# Mutating a minibinder against a DUF469 domain-containing protein

A methionine stood out at the binding site of this DUF469 domain-containing protein from Gammaproteobacteria. It sat on a strand, and side chains from the second and third helices of a 69-residue minibinder gathered around it. All structures and outcomes here were computed, so they are plausible predictions that no measurement has confirmed.

Target sequence: MTTSTKNRRLRKKLYLDEFAVMGFDFSCKLNAESGLDPEQFFDTLIDFIDAQDLMIDIGGSKFEFVGYVTTAARYGSATEANRTDLTALLSSIAGVEDVVVSEMTDAYYGM

Starting binder: MSFEELLESVRRDVKELIKNLKGKEFGDAVSKLVRGYILIFVKEFGDSKKHKKEFFALLKELFKLQVKN

Predicted structure:
């Protein structure tokens, strides 16, 4: 520790620098002709999110969805493995198309 | 704030969004709203598997609204 206690305490309180919380966006579409039930899609996604100790917001419309994924831990970040695994999951689901998983962004300041 | 108050706040805020927004605009607004509440949840209630399960149940409720609206 080479900085003042005030500086580290403030960085931690504000989620800055070494305390930044990184997450990532994703988007995809559900093919209306595929027979994929949106609720089954959601359940599959939530099971994955829970298993990876992550949290998610998801928004969109009937067949077009976006979301943001963060860690479920009080401090820490989503990982590159989380991004790779989500891409693989979404790409594996019949009826899911146009999968995009973004680069990491700051969950507090990157919107 | 209690966990029950957190859930009530989410539901109340979503009810306001339903009044004024539809389709993609509603979904985008819900996503922004929920992202803020997730950060609060993780900080204050993230230790509890029971609360996490209940929060995921709320997320499914909101997802259903987005598909229908």
């Amino acid at each position: 520790m080479t900085t003042s206690t005030k500086n580290r305490r403030l960085r931690k309180k504000l989620y800055l620098d070494e305390f930044a919380v990184m997450g990532f966006d994703f988007s995809c579409k559900l093919n209306a002709e595929s027979g994929l039930d949106p609720e089954q899609f959601f359940d599959t996604l939530i099971d994955f999110i829970d298993a990876q100790d992550l949290m998610i917001d998801i928004g969109g419309s009937k067949f077009e969805f976006v979301g943001y994924v963060t860690t479920a831990a009080r401090y820490g970040s989503a990982t590159e493995a989380n991004r790779t695994d989500l891409t693989a999951l979404l790409s594996s689901i019949a009826g899911v198309e146009d999968v995009v998983v973004s680069e990491m962004t700051d969950a507090y300041y990157g919107m | 704030m209690s966990f029950e108050e957190l859930l009530e706040s989410v539901r109340r805020d979503v009810k306001e969004l339903i009044k004024n927004l539809k389709g993609k605009e509603f979904g985008d607004a819900v996503s922004k709203l929920v992202r803020g509440y997730i950060l609060i949840f993780v900080k204050e209630f993230g230790d509890s598997k029971k609360h996490k399960k209940e929060f995921f149940a709320l997320l499914k409720e909101l997802f259903k609204l987005q598909v229908k609206n």

Each step mutated the baseline, meaning the best binder found up to that point.

Step 1. Phe63Tyr/Lys64Arg changed helix 3, where Phe63 lay against target Pro38, Phe42, Ile58 and Phe65, and Lys64 against Glu39. The pair likely won on binding and became the baseline. Tyr63 traded target Pro38 and Ile58 for Lys62, hydrogen-bonding to its backbone, while Arg64 formed a salt bridge with Glu39. Either polar contact may have helped.

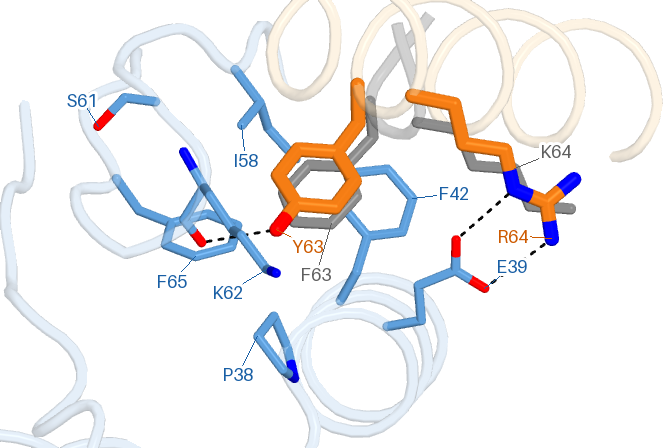
Phe63Tyr/Lys64Arg near target Glu39, Phe42 and Lys62, with old side chains gray, new ones orange and target residues blue. In every panel, a dashed line is a polar contact in that particular model; the text goes by what most predictions agree on, which may be fewer bonds.

Step 2. Arg35Lys/Phe41Tyr altered helix 2. Arg35 paired with target Asp25 and Asp57 and touched Tyr68; binder Phe41 met the target's methionine, Met55. The mutations shifted predicted binding unfavorably. Tyr41 still met Met55, but Lys35 touched Asp57 and Tyr68 without salt bridges, suggesting that lysine poorly replaced arginine's broad hydrogen-bonding group.

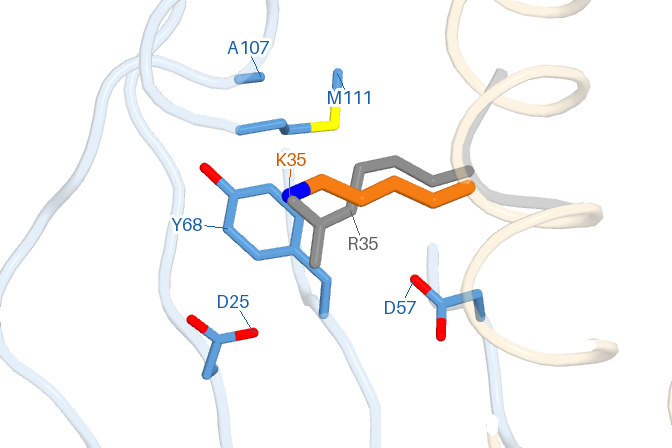
Arg35Lys beside target Asp25, Asp57 and Tyr68.

Step 3. Phe26Arg/Tyr63Phe replaced a helix 2 residue lacking steady target contact and removed the hydroxyl near target Lys62. Predicted affinity was raised, and this design, still carrying Arg64, became the baseline. Arg26 hydrogen-bonded to the backbone of target Gly60, while Phe63 nestled among target Pro38, Phe41, Phe42, Ile58 and Phe65. The new bond, the nonpolar fit or both could have been responsible.

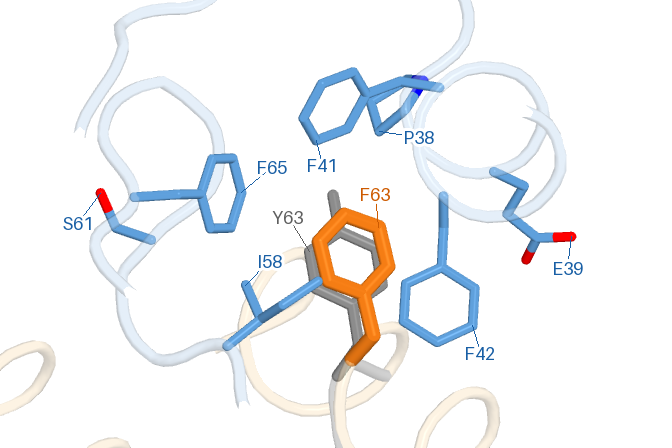
Tyr63Phe among target Pro38, Phe41, Phe42, Ile58 and Phe65.

Step 4. Gln66Ser/Val67Ile changed the end of helix 3. Gln66 hydrogen-bonded to the target backbone at Ile58 and Gly60, and Val67 touched target Pro38 and Lys62. Binding was expected to fall. Ser66 only grazed Gly60, and Ile67 kept just Lys62. Serine was probably too short to make glutamine's bonds.

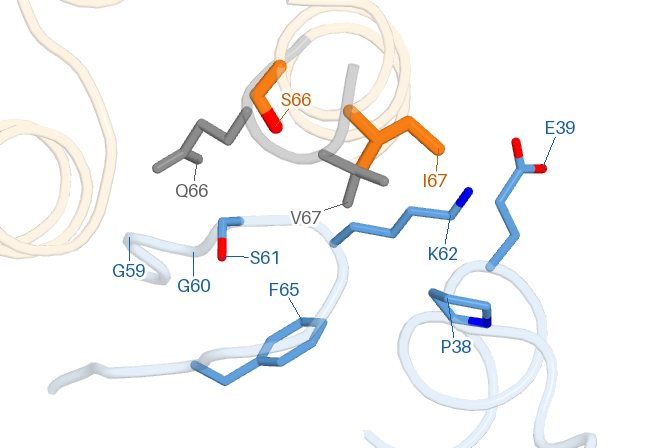
Gln66Ser/Val67Ile near target Pro38, Gly60 and Lys62.

Step 5. Lys52Glu/Phe63Gln replaced a helix 3 lysine paired with target Asp50 and Asp53, along with the ring in the pocket around target Phe42. The modelled interaction was far weaker than the baseline's. The binder could not be placed reliably, leaving its contacts unknown. Charge repulsion and lost nonpolar burial were both plausible causes.

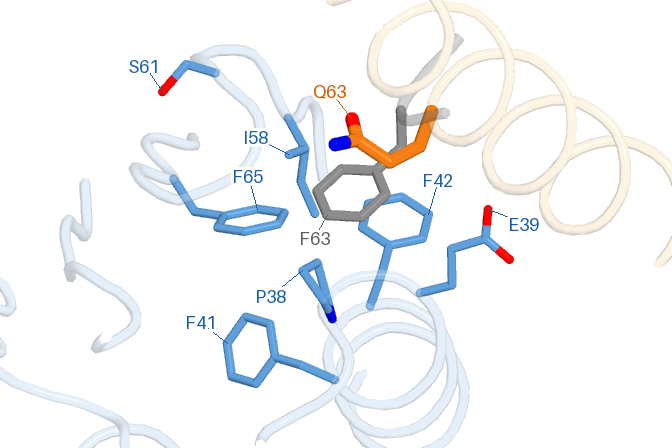
Phe63Gln with target Phe41, Phe42 and Phe65.

Step 6. Val34Ile/Leu59Met varied Val34, which rested on target Asp57 from helix 2, and Leu59, which brushed target Phe42 and Ile56 from helix 3. The predicted bottom line was binding essentially unaffected, so the baseline stayed. Both replacements reproduced the old contacts, apparently gaining nothing from their different shapes.

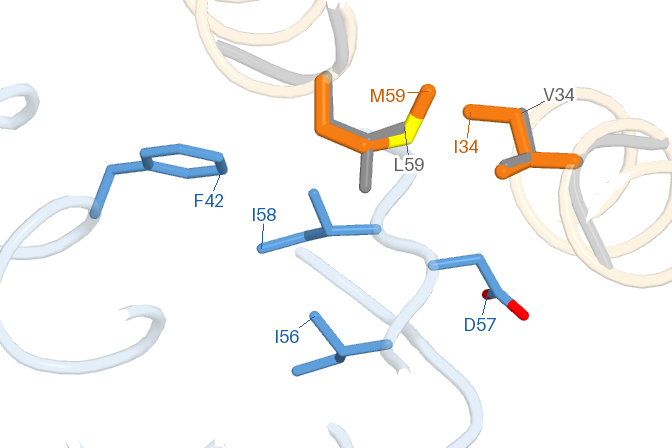
Val34Ile/Leu59Met beside target Phe42, Ile56 and Asp57.

Step 7. Gly27His/Phe55Leu enlarged a helix 2 glycine that skimmed target Gly59, Gly60 and Val66, and shrank a helix 3 residue lying on target Met55. Against the baseline, it likely lost on binding. His27 bonded to the Gly60 backbone and reached target Ser61 and Glu64; Leu55 still touched Met55. Losing the aromatic surface may have outweighed the added contacts, or histidine may have crowded the loop.

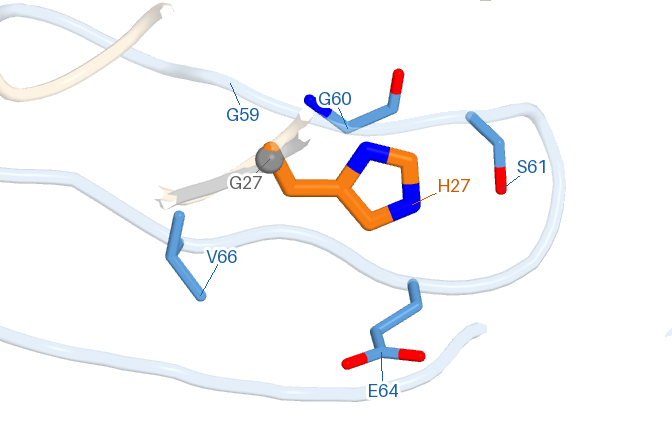
Gly27His near target Gly60, Ser61 and Glu64.

Step 8. Lys43Leu/Lys60Glu removed lysines from helices 2 and 3. Lys43 bonded through its backbone to target Arg74, while Lys60 touched target Phe42 and paired with Asp43. Computed binding shifted unfavorably. Leu43 preserved the backbone bond, but Glu60 put a negative charge beside Asp43, making repulsion the likelier cause.

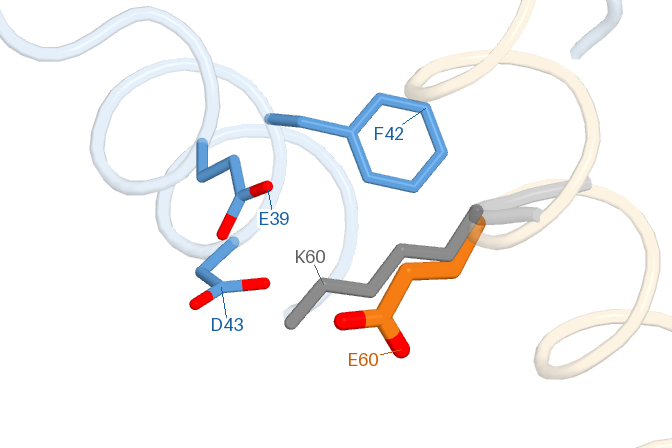
Lys60Glu beside target Glu39, Phe42 and Asp43.

Step 9. Gly27Thr/Gln66Lys changed the glycine skimming target Gly60 and the glutamine bonded to target Ile58 and Gly60. Predicted affinity was lowered sharply. Thr27 touched Gly60, Lys66 bonded only to Gly60, and binder Arg26 lost its own bond there. Together, the mutations seemed to disturb a close fit along the target backbone.

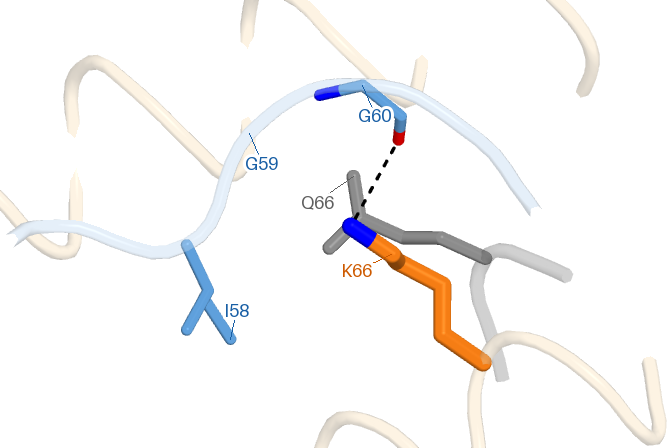
Gln66Lys alongside target Ile58, Gly59 and Gly60.

Step 10. Phe41Thr/Leu59Asp made the binder more polar where its Phe41 met target Met55 and its Leu59 brushed target Phe42 and Ile56. The model expected binding to fall. Thr41 had no steady contact, and Asp59 sat loosely near target Asp57 and nonpolar residues including Phe42. Uncovering methionine and partly burying an unpaired charge could each have been costly.

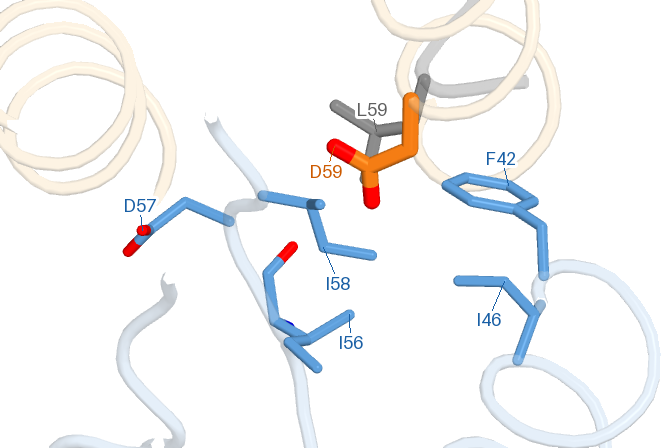
Leu59Asp among target Phe42, Ile46, Ile56 and Asp57.

Step 11. Ser31Gly/Lys60Leu replaced a helix 2 serine hydrogen-bonded to target Asp57 and the lysine paired with target Asp43. Carrying both, the binder formed a much weaker predicted interaction. Gly31 hardly reached Asp57, and Leu60 kept target Phe42 but could form no salt bridge. Losing these polar links probably mattered, though their shares were not separable.

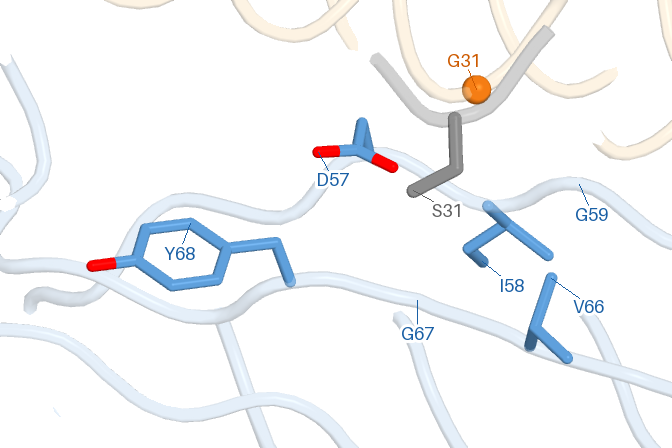
Ser31Gly near target Asp57 and Gly59.

Step 12. Ser31Glu/Arg64Lys changed that same serine and the arginine paired with target Glu39. The computed verdict was binding about unchanged, and the baseline was retained. Lys64 kept the salt bridge. Glu31 lay against target Asp57, Val66 and Gly67, close to the negative charges of Asp25 and Asp57. Its added contact, and a salt bridge from binder Arg35 to Asp25, may have offset the repulsion.

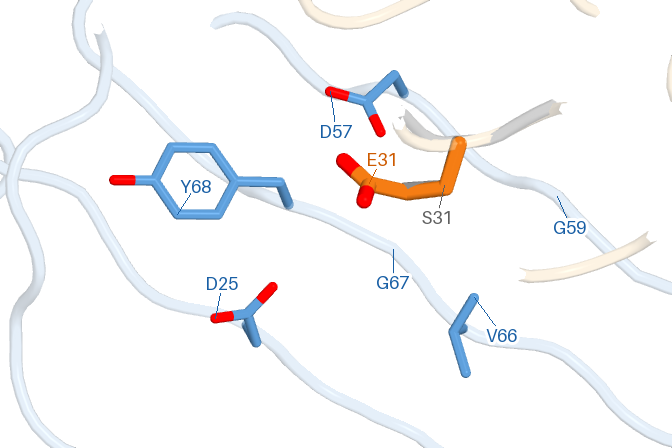
Ser31Glu near target Asp25, Asp57, Val66 and Gly67.

Step 13. Ser31Arg/Phe56Met again replaced the partner of target Asp57, along with a helix 3 ring seated against target Ile46, Ile49, Asp50 and Met55. The pair likely lost heavily on binding. Arg31 formed salt bridges with target Asp25 and Asp57, but Met56 kept only Met55, and binder Arg26 lost its hydrogen bond. Matching charges apparently could not make up for lost packing, or arginine's bulk was itself disruptive.

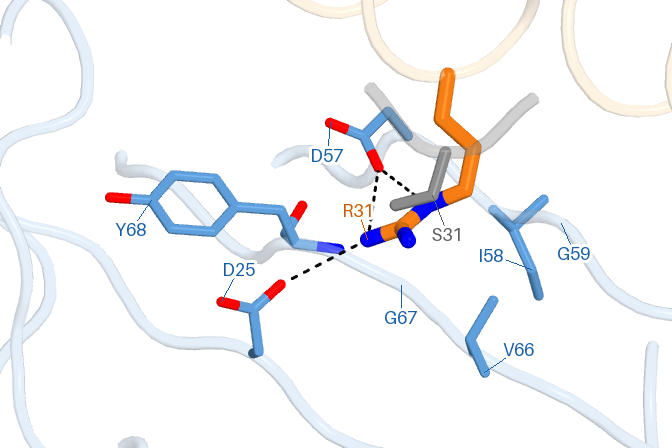
Ser31Arg beside target Asp25, Asp57 and Val66.

Step 14. Arg35Tyr/Gln66Lys replaced residues that both bonded to target backbone: Gln66 at Ile58 and Gly60, and Arg35, in this baseline, at Asp106 and Ala107. Modelled binding shifted very unfavorably. Lys66 kept its bonds this time, but Tyr35 bonded only to Ala107. Binder Arg26 and Lys60 also lost their polar links, suggesting a disturbance across the interface.

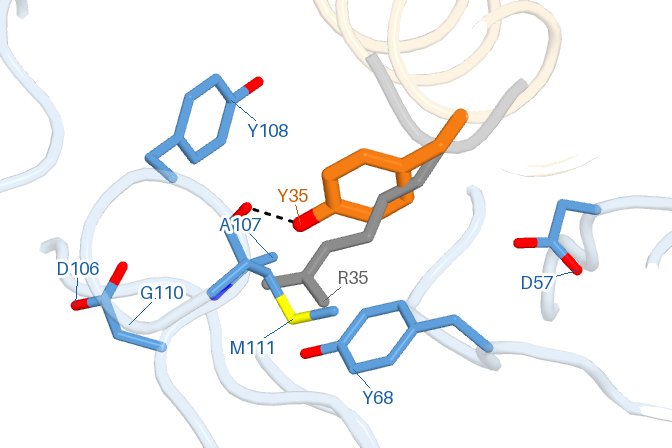
Arg35Tyr near target Tyr68, Asp106, Ala107 and Met111.

Step 15. Arg35Tyr/Leu39Phe changed the same arginine, which also touched target Tyr68 and Met111, and a helix 2 leucine lying against target Ala107 and Tyr108. Predicted affinity was lowered. Phe39 kept leucine's partners, Tyr35 again lacked the bond to target Asp106, and binder Lys43 lost its bond to target Arg74. Tyrosine seemed an incomplete substitute, although it was never tried alone.

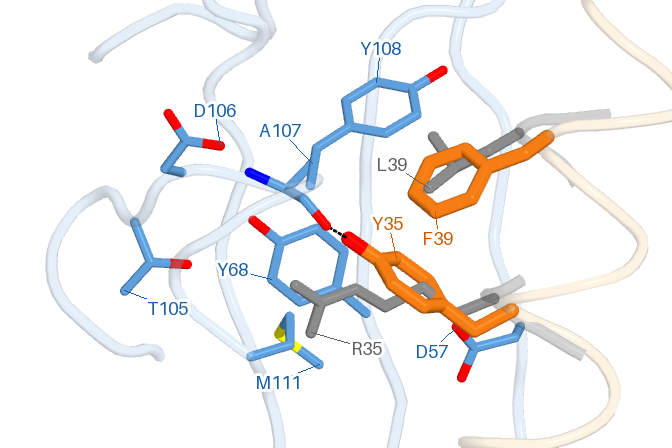
Arg35Tyr/Leu39Phe beside target Tyr68, Ala107 and Tyr108.

Step 16. Gly46Arg/Phe63Met altered a loop glycine grazing target Ala72 and the ring in the target's nonpolar pocket. Binding was expected to fall steeply. Arg46 lay against the like-charged target Arg74, while Met63 reached only target Phe42 and Phe65. Repulsion and an underfilled pocket may both have contributed.

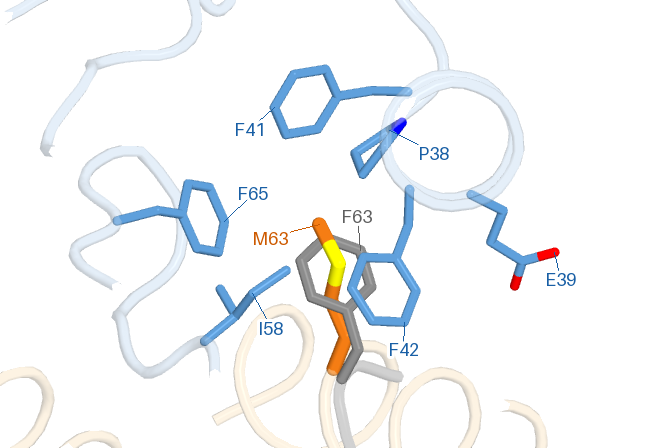
Phe63Met among target Pro38, Phe42, Ile58 and Phe65.

Step 17. Gly46Arg/Val67Gln changed that glycine near target Ala72 and the valine touching target Pro38 and Lys62. The predicted interaction was weaker than the baseline's. Yet both gained bonds to target backbone, Arg46 at Ala72 and Gln67 at Ser61 and Lys62. These gains did not explain the result; binder Phe63 and Gln66 losing their hold on target Ile58 might have.

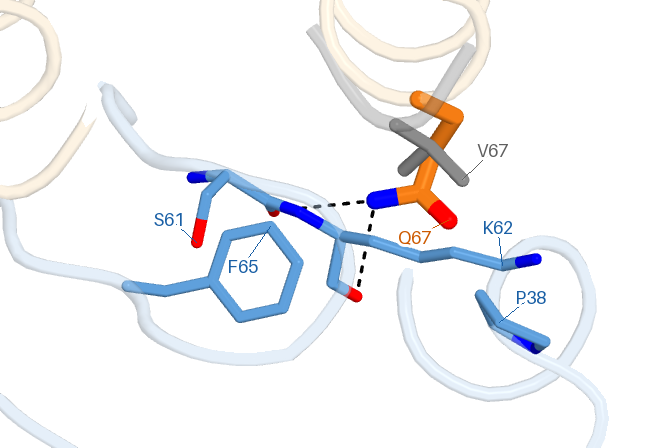
Val67Gln near target Pro38, Ser61 and Lys62.

Step 18. Phe55Ile/Gln66Thr put branched side chains in place of a ring on target Met55 and the glutamine bonded to target Ile58 and Gly60. The bottom line was much poorer predicted binding. Ile55 still met Met55, while Thr66 touched target Gly60 and Ser61 without hydrogen bonds. As with serine, short reach was a likely factor, perhaps compounded by the lost ring.

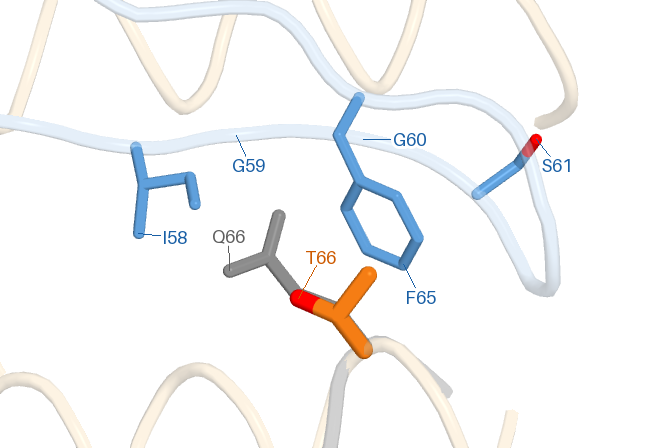
Gln66Thr alongside target Ile58, Gly60 and Ser61.

The best design overall came from step 3. It differed from the start by Phe26Arg/Lys64Arg and was predicted to bind far better, with a confidently modelled interface.

Final binder: MSFEELLESVRRDVKELIKNLKGKERGDAVSKLVRGYILIFVKEFGDSKKHKKEFFALLKELFRLQVKN

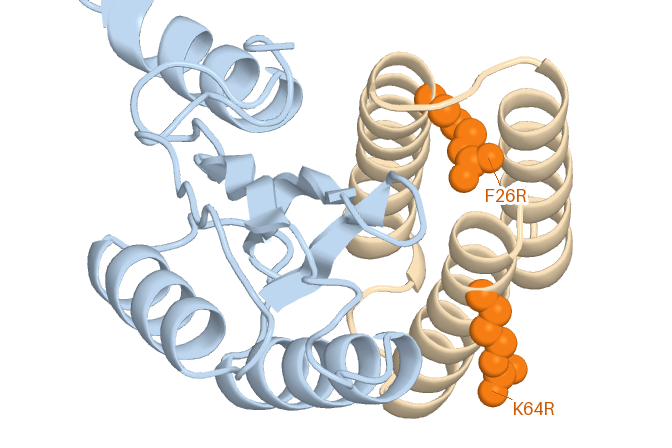
The final complex, with the target pale blue, the binder pale orange and the Phe26Arg/Lys64Arg side chains as orange spheres.

Because mutations came in pairs, preferences at single positions remained inferences. The predictions favored an aromatic core on the binder: Phe63 in the pocket around target Phe42 and Phe65, Phe56 against target Ile46 and Ile49, and binder Phe41 and Phe55 joining Ile38 around target Met55. Beside that core, they favored positive side chains facing the target's acids, with Lys52 at Asp50 and Asp53, Lys60 at Asp43, and arginine or lysine at position 64 for Glu39.

They also favored long hydrogen-bond donors that reached target backbone: Arg26 and Gln66 around Gly60, and Arg35 at Asp106 and Ala107. Binder positions 34 and 59 tolerated similar nonpolar residues, and position 31 accepted glutamate in one pairing. The changes to avoid were replacing the core rings, placing acids at binder positions 52, 59 or 60, replacing Arg35 or Gln66, and enlarging Gly27 or Gly46, even where that added contacts.